# Substitution series in a minibinder against a putative periplasmic protein

The target was a putative periplasmic protein from Gammaproteobacteria.

Target sequence: MSQRDMNQCAGIDYKKAESELFRVITEINKLYKDEEKFLVNLEKSQRNWEAQLELDLDLKFPRAGDPMYYGSIFPMCYSGYKTRLTLQRIAFLKEWLIGSREGEVCSGSIMNEYYIKNAKE

Starting binder sequence: DDDDESEDEIIDRIVEEVADLLEEVGLKSPKARRFWASLAARFVLRQNGVSEDFAEEVVERALEVFARR

All structures and binding outcomes were computed, and none were measured experimentally.

## 1. F35N+A40V

When F35N+A40V was modeled in helix 2 of the binder, the complex was about as stable as with the starting design, which remained the parent. N35 lay against target E43 as the phenylalanine had, and V40 retained the contact with target F22. Nearby packing shifted, with binder W36 replacing binder L39 against target I25, and binder S29 gained a backbone hydrogen bond to target E36.

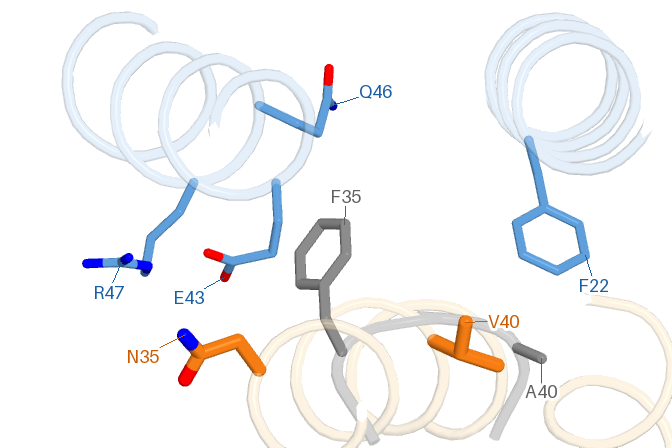
F35N+A40V beside target F22, E43, Q46 and R47, with old side chains in gray, new ones in orange and target residues in blue. The close-ups each come from a single predicted structure, whose polar contacts are dashed; the text goes by what most predictions agree on, which may be fewer bonds.

## 2. V25Y+F43Y

V25Y+F43Y was predicted to weaken binding and was not retained. In helix 1, binder V25 had rested against target N29 and K30, whereas the larger tyrosine met target T26 and K30. Binder Y43 kept the original ring's contacts with target E18, S19 and F22. This candidate alone could not separate the two effects.

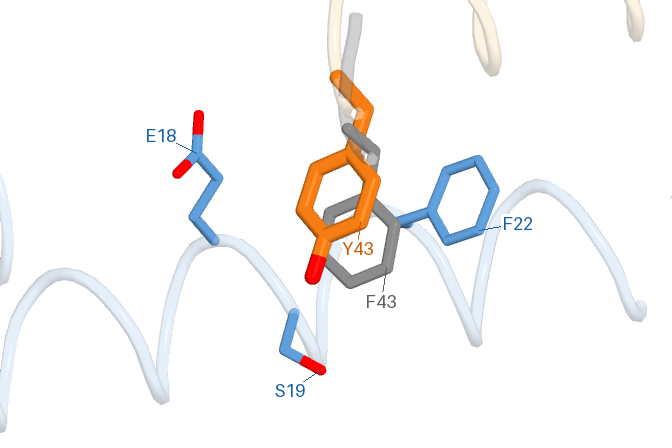
F43Y from the double substitution, with target E18, S19 and F22.

## 3. F43Y

For F43Y alone, predicted affinity was similar to that of the parent, which was kept. The ring still covered target E18, S19 and F22, and the tyrosine added a hydrogen bond to S19, perhaps only repaying the cost of taking its hydroxyl out of water. By inference, the previous candidate's loss arose from V25Y, alone or in combination with F43Y.

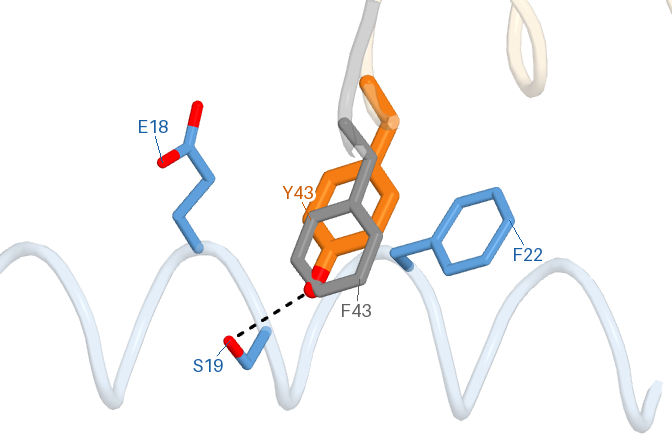
The single substitution F43Y, with target E18, S19 and F22.

## 4. L21F

With L21F in the binder, computed affinity held level, and the parent was unchanged. The leucine in helix 1 had contacted target F22, while the phenylalanine reached both F22 and T26. Elsewhere, binder E24 gained packing against target K30 but also approached the like-charged target E27. The site appeared to accommodate a larger hydrophobic group without rewarding it.

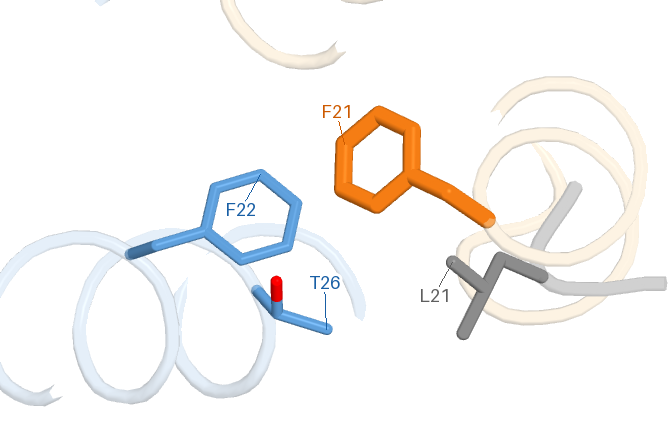
L21F beside target F22 and T26.

## 5. W36T+Q47W

Adopting W36T+Q47W was expected to bring a loss of binding, and the pair was set aside. In the parent, binder W36 lay against target N29, and binder Q47 only grazed target K15 and S19. The candidate could not be placed reliably on the target, so its contacts offered no explanation. Removing a large ring at one position or adding one at the other could have been responsible.

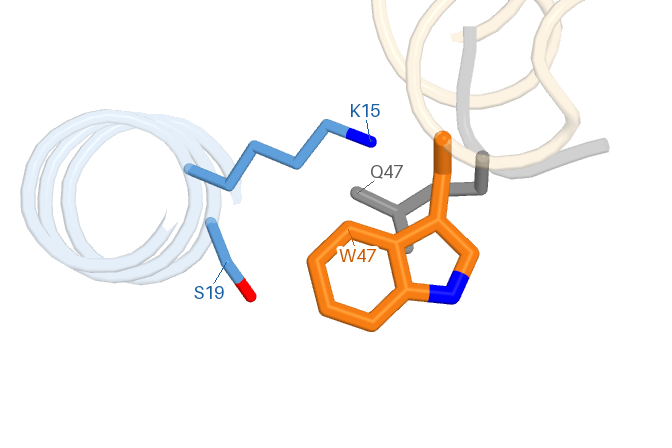
Q47W with target K15 and S19.

## 6. K28N

The interface predicted for K28N was roughly equal to that of the parent, which stayed in place. This binder loop residue exchanged a salt bridge with target D34 for a hydrogen bond to the same residue. A neutral polar group thus seemed sufficient there.

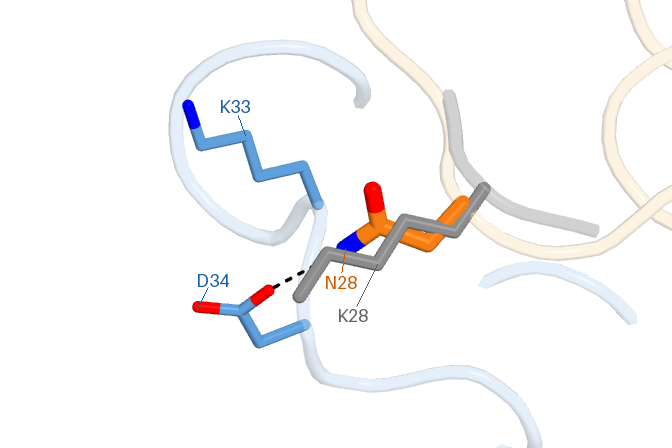
K28N near target K33 and D34.

## 7. A40E

When A40E was modeled, the complex was destabilized, and the substitution was dropped. Binder A40 had sat against target F22, but no dependable binding arrangement emerged for the glutamate. Because valine had been tolerated here alongside F35N, a plausible cause was the cost of pressing a longer, charged side chain onto a nonpolar ring.

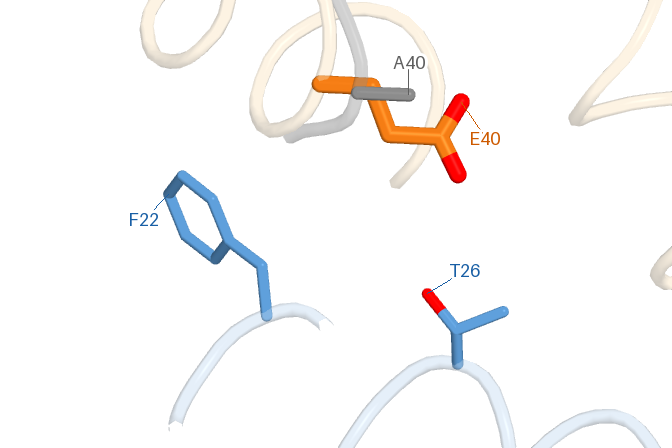
A40E with target F22 and T26.

## 8. W36F

W36F was predicted to strengthen binding greatly, and this candidate became the parent. The tryptophan had packed against target N29, whereas the phenylalanine engaged target F22, T26 and N29, which lie on successive turns of a helix. The smaller, wholly nonpolar ring probably seated better along that face than the indole. The gain came even though binder E24 moved near the similarly charged target E27.

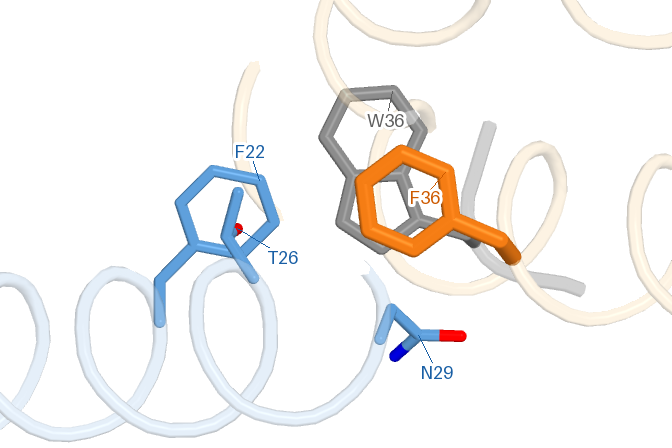
W36F beside target F22, T26 and N29.

## 9. F35Q

For F35Q, predicted affinity resembled that of the W36F parent, and the substitution was not carried forward. Glutamine contacted target V40 and E43, just as the phenylalanine did in this parent. Consistent with the first candidate, binder position 35 did not appear to need an aromatic ring.

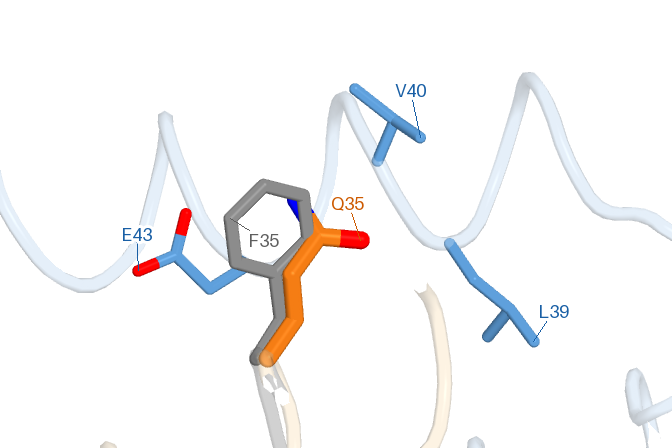
F35Q with target L39, V40 and E43.

## 10. V44L

Once V44L was placed in the binder, computed affinity rose, and the substitution joined W36F in the parent. Neither valine nor leucine at this helix 2 position made a persistent contact with the target, so the contacts did not explain the gain. Leucine favors helices more than the β-branched valine does and may have steadied the binder's own fold.

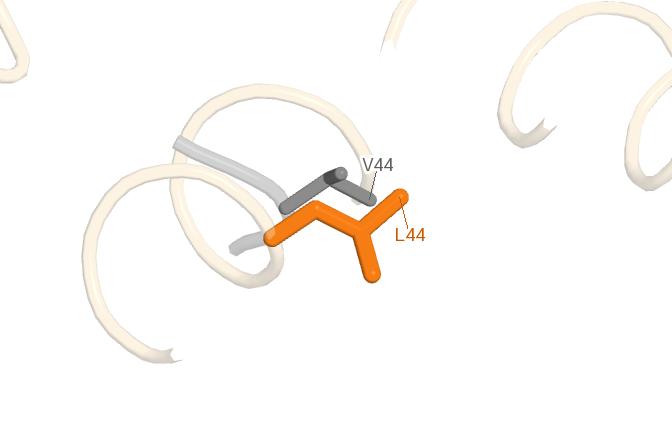
V44L, with no target residue near enough to be drawn.

## 11. G26Q+F36I

The expected result of G26Q+F36I was a large loss of binding, so the parent was kept. Binder loop position 26 only brushed target K33 before and after. At binder position 36, close packing against target F22, T26 and N29 gave way to marginal contact with target I25, T26 and N29. Loss of the flat ring was a plausible cause, although replacing a flexible loop glycine could also have contributed.

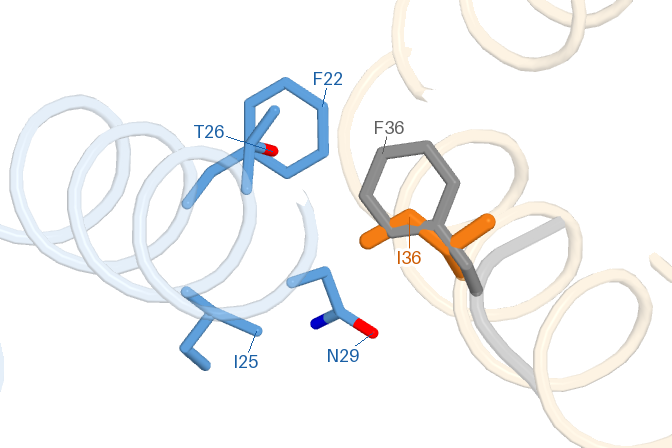
F36I with target F22, I25, T26 and N29.

## 12. F35A+E56D

The interface modeled for F35A+E56D was better than that of the parent, and both substitutions were carried forward. Binder A35 preserved the contact with target E43, while position 56 in helix 3 had no lasting target contact in either form. Binder V25 gained a backbone hydrogen bond to target K33, and binder K31 met target E36. Binder E24 packed against target K30 and left the vicinity of target E27, although binder L39 lost contact with target I25. A smaller residue at position 35 may have let the binder settle differently, but neither substitution was tested alone.

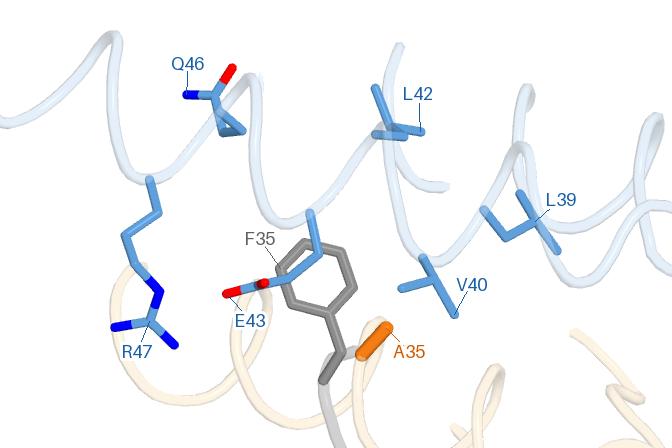
F35A with target L39, V40, L42, E43, Q46 and R47.

## 13. R46K

When R46K was modeled, the stability of the complex was essentially unaffected, and the parent stood. Like arginine, lysine packed against target E18 and formed salt bridges with target E18 and E50. Either long, positively charged side chain appeared to suit this acidic patch.

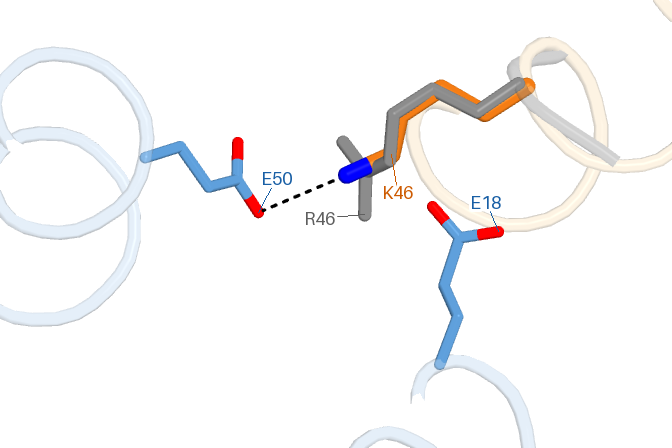
R46K with target E18 and E50.

## 14. F36S+R46Y

F36S+R46Y was predicted to weaken binding severely and was discarded. Binder S36 made only glancing contact with target N29, where the ring had spanned target F22, T26 and N29. Binder Y46 stayed against target E18 and hydrogen-bonded to target K82, but both salt bridges disappeared. Backbone hydrogen bonds from binder V25 to target K33 and from binder Q47 to target K15 were also lost. Since nonpolar packing and charge pairing were removed together, their shares of the loss remained unknown.

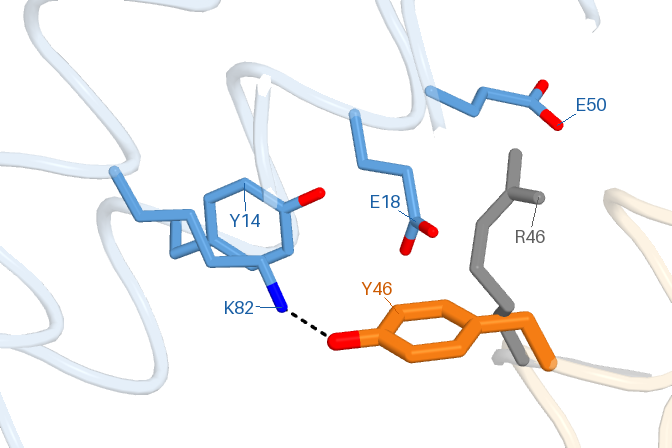
R46Y with target Y14, E18, E50 and K82.

## 15. D2N

For D2N, computed affinity was comparable to that of the parent, which was retained. This residue in the binder's acidic N-terminal loop made no consistent target contact as either aspartate or asparagine, which probably explained why its charge mattered little.

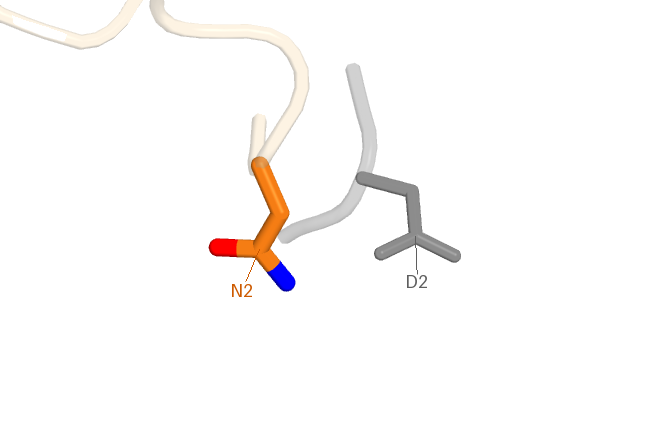
D2N, with the parent superimposed on the new pose and no target residue near enough to be drawn.

## 16. R42K

With R42K in the binder, predicted affinity held steady, and the parent kept its arginine. Binder R42 had formed salt bridges with target E43 and E50 while packing against the like-charged target R47. Lysine retained only the proximity to that positive charge, and binder S38 lost its hydrogen bonds to target E43 and R47. These losses did not account for the neutral outcome, though polar pairs exposed to water often contribute little net energy.

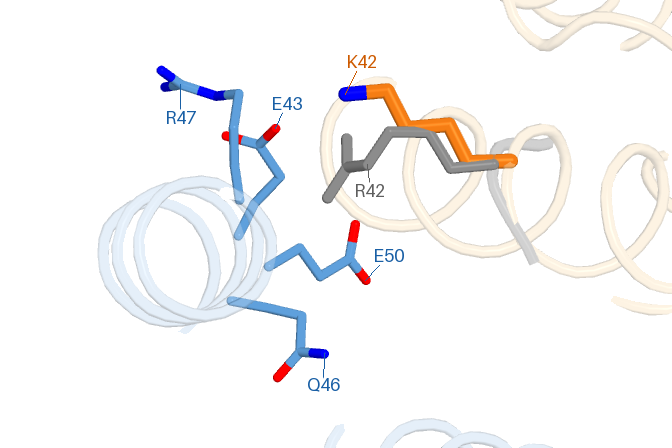
R42K with target E43, Q46, R47 and E50.

## 17. L39Y

Adopting L39Y was expected to produce no appreciable change in binding, and it was not taken up. The leucine had lain against target E43 and Q46. The tyrosine contacted target F22, I25 and Q46 and hydrogen-bonded to the backbone of F22. However, binder F36 and A40 both lost their packing against target F22, and binder L27 lost contact with target N29, suggesting that the new interactions merely replaced existing ones.

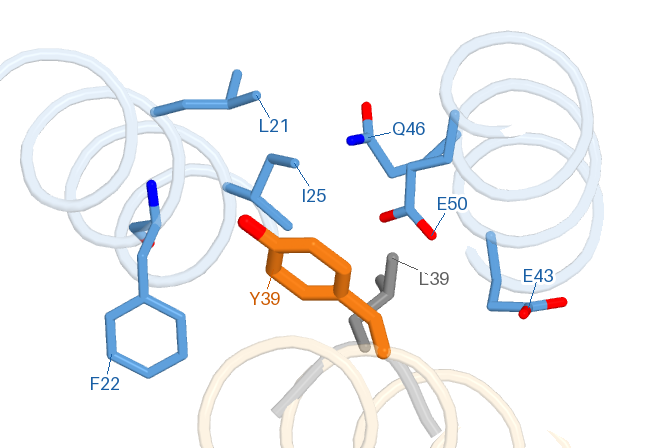
L39Y with target L21, F22, I25, E43, Q46 and E50.

## Final design and interface preferences

The best design was candidate 12, which carried F35A+W36F+V44L+E56D relative to the start. It was predicted to bind far better than the starting design, and its interface was modeled with confidence.

Final binder sequence: DDDDESEDEIIDRIVEEVADLLEEVGLKSPKARRAFASLAARFLLRQNGVSEDFADEVVERALEVFARR

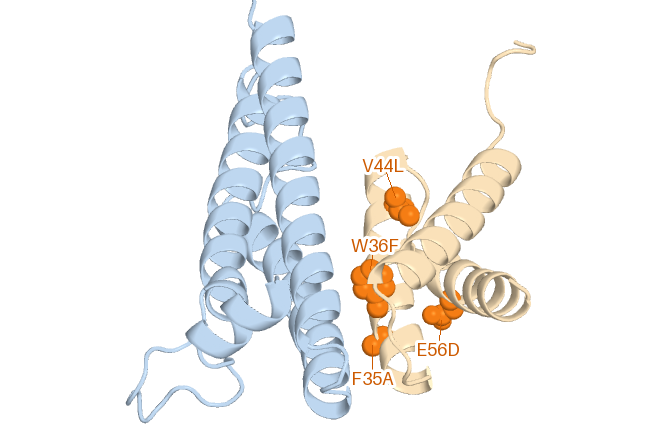
The final complex, with the target in pale blue, the binder in pale orange and side chains that differ from the start as orange spheres.

The predictions favored a binder that covered target F22 and its helical neighbors with closely fitting nonpolar side chains, supplied here by binder L21, F36, A40 and F43. Phenylalanine at binder position 36 was the clearest preference: it far outperformed tryptophan, and every candidate with threonine, isoleucine or serine there fared worse, although each carried a second substitution. Extra bulk or hydrogen bonding at binder positions 21, 39 and 43 brought no predicted benefit.

Around this center, the favored model paired binder R46 with target E18 and E50, a role lysine filled equally well, and binder E24 with target K30. The salt bridges of binder K28 and R42 appeared dispensable. Binder position 35 needed no ring, and alanine there was favored together with D56. Leucine was preferred to valine at binder position 44 despite lacking stable target contact.

The predictions argued against glutamate at binder position 40 beside target F22. Less directly, from paired substitutions, they also disfavored tyrosine at binder position 25 and giving up the aromatic ring at binder position 36.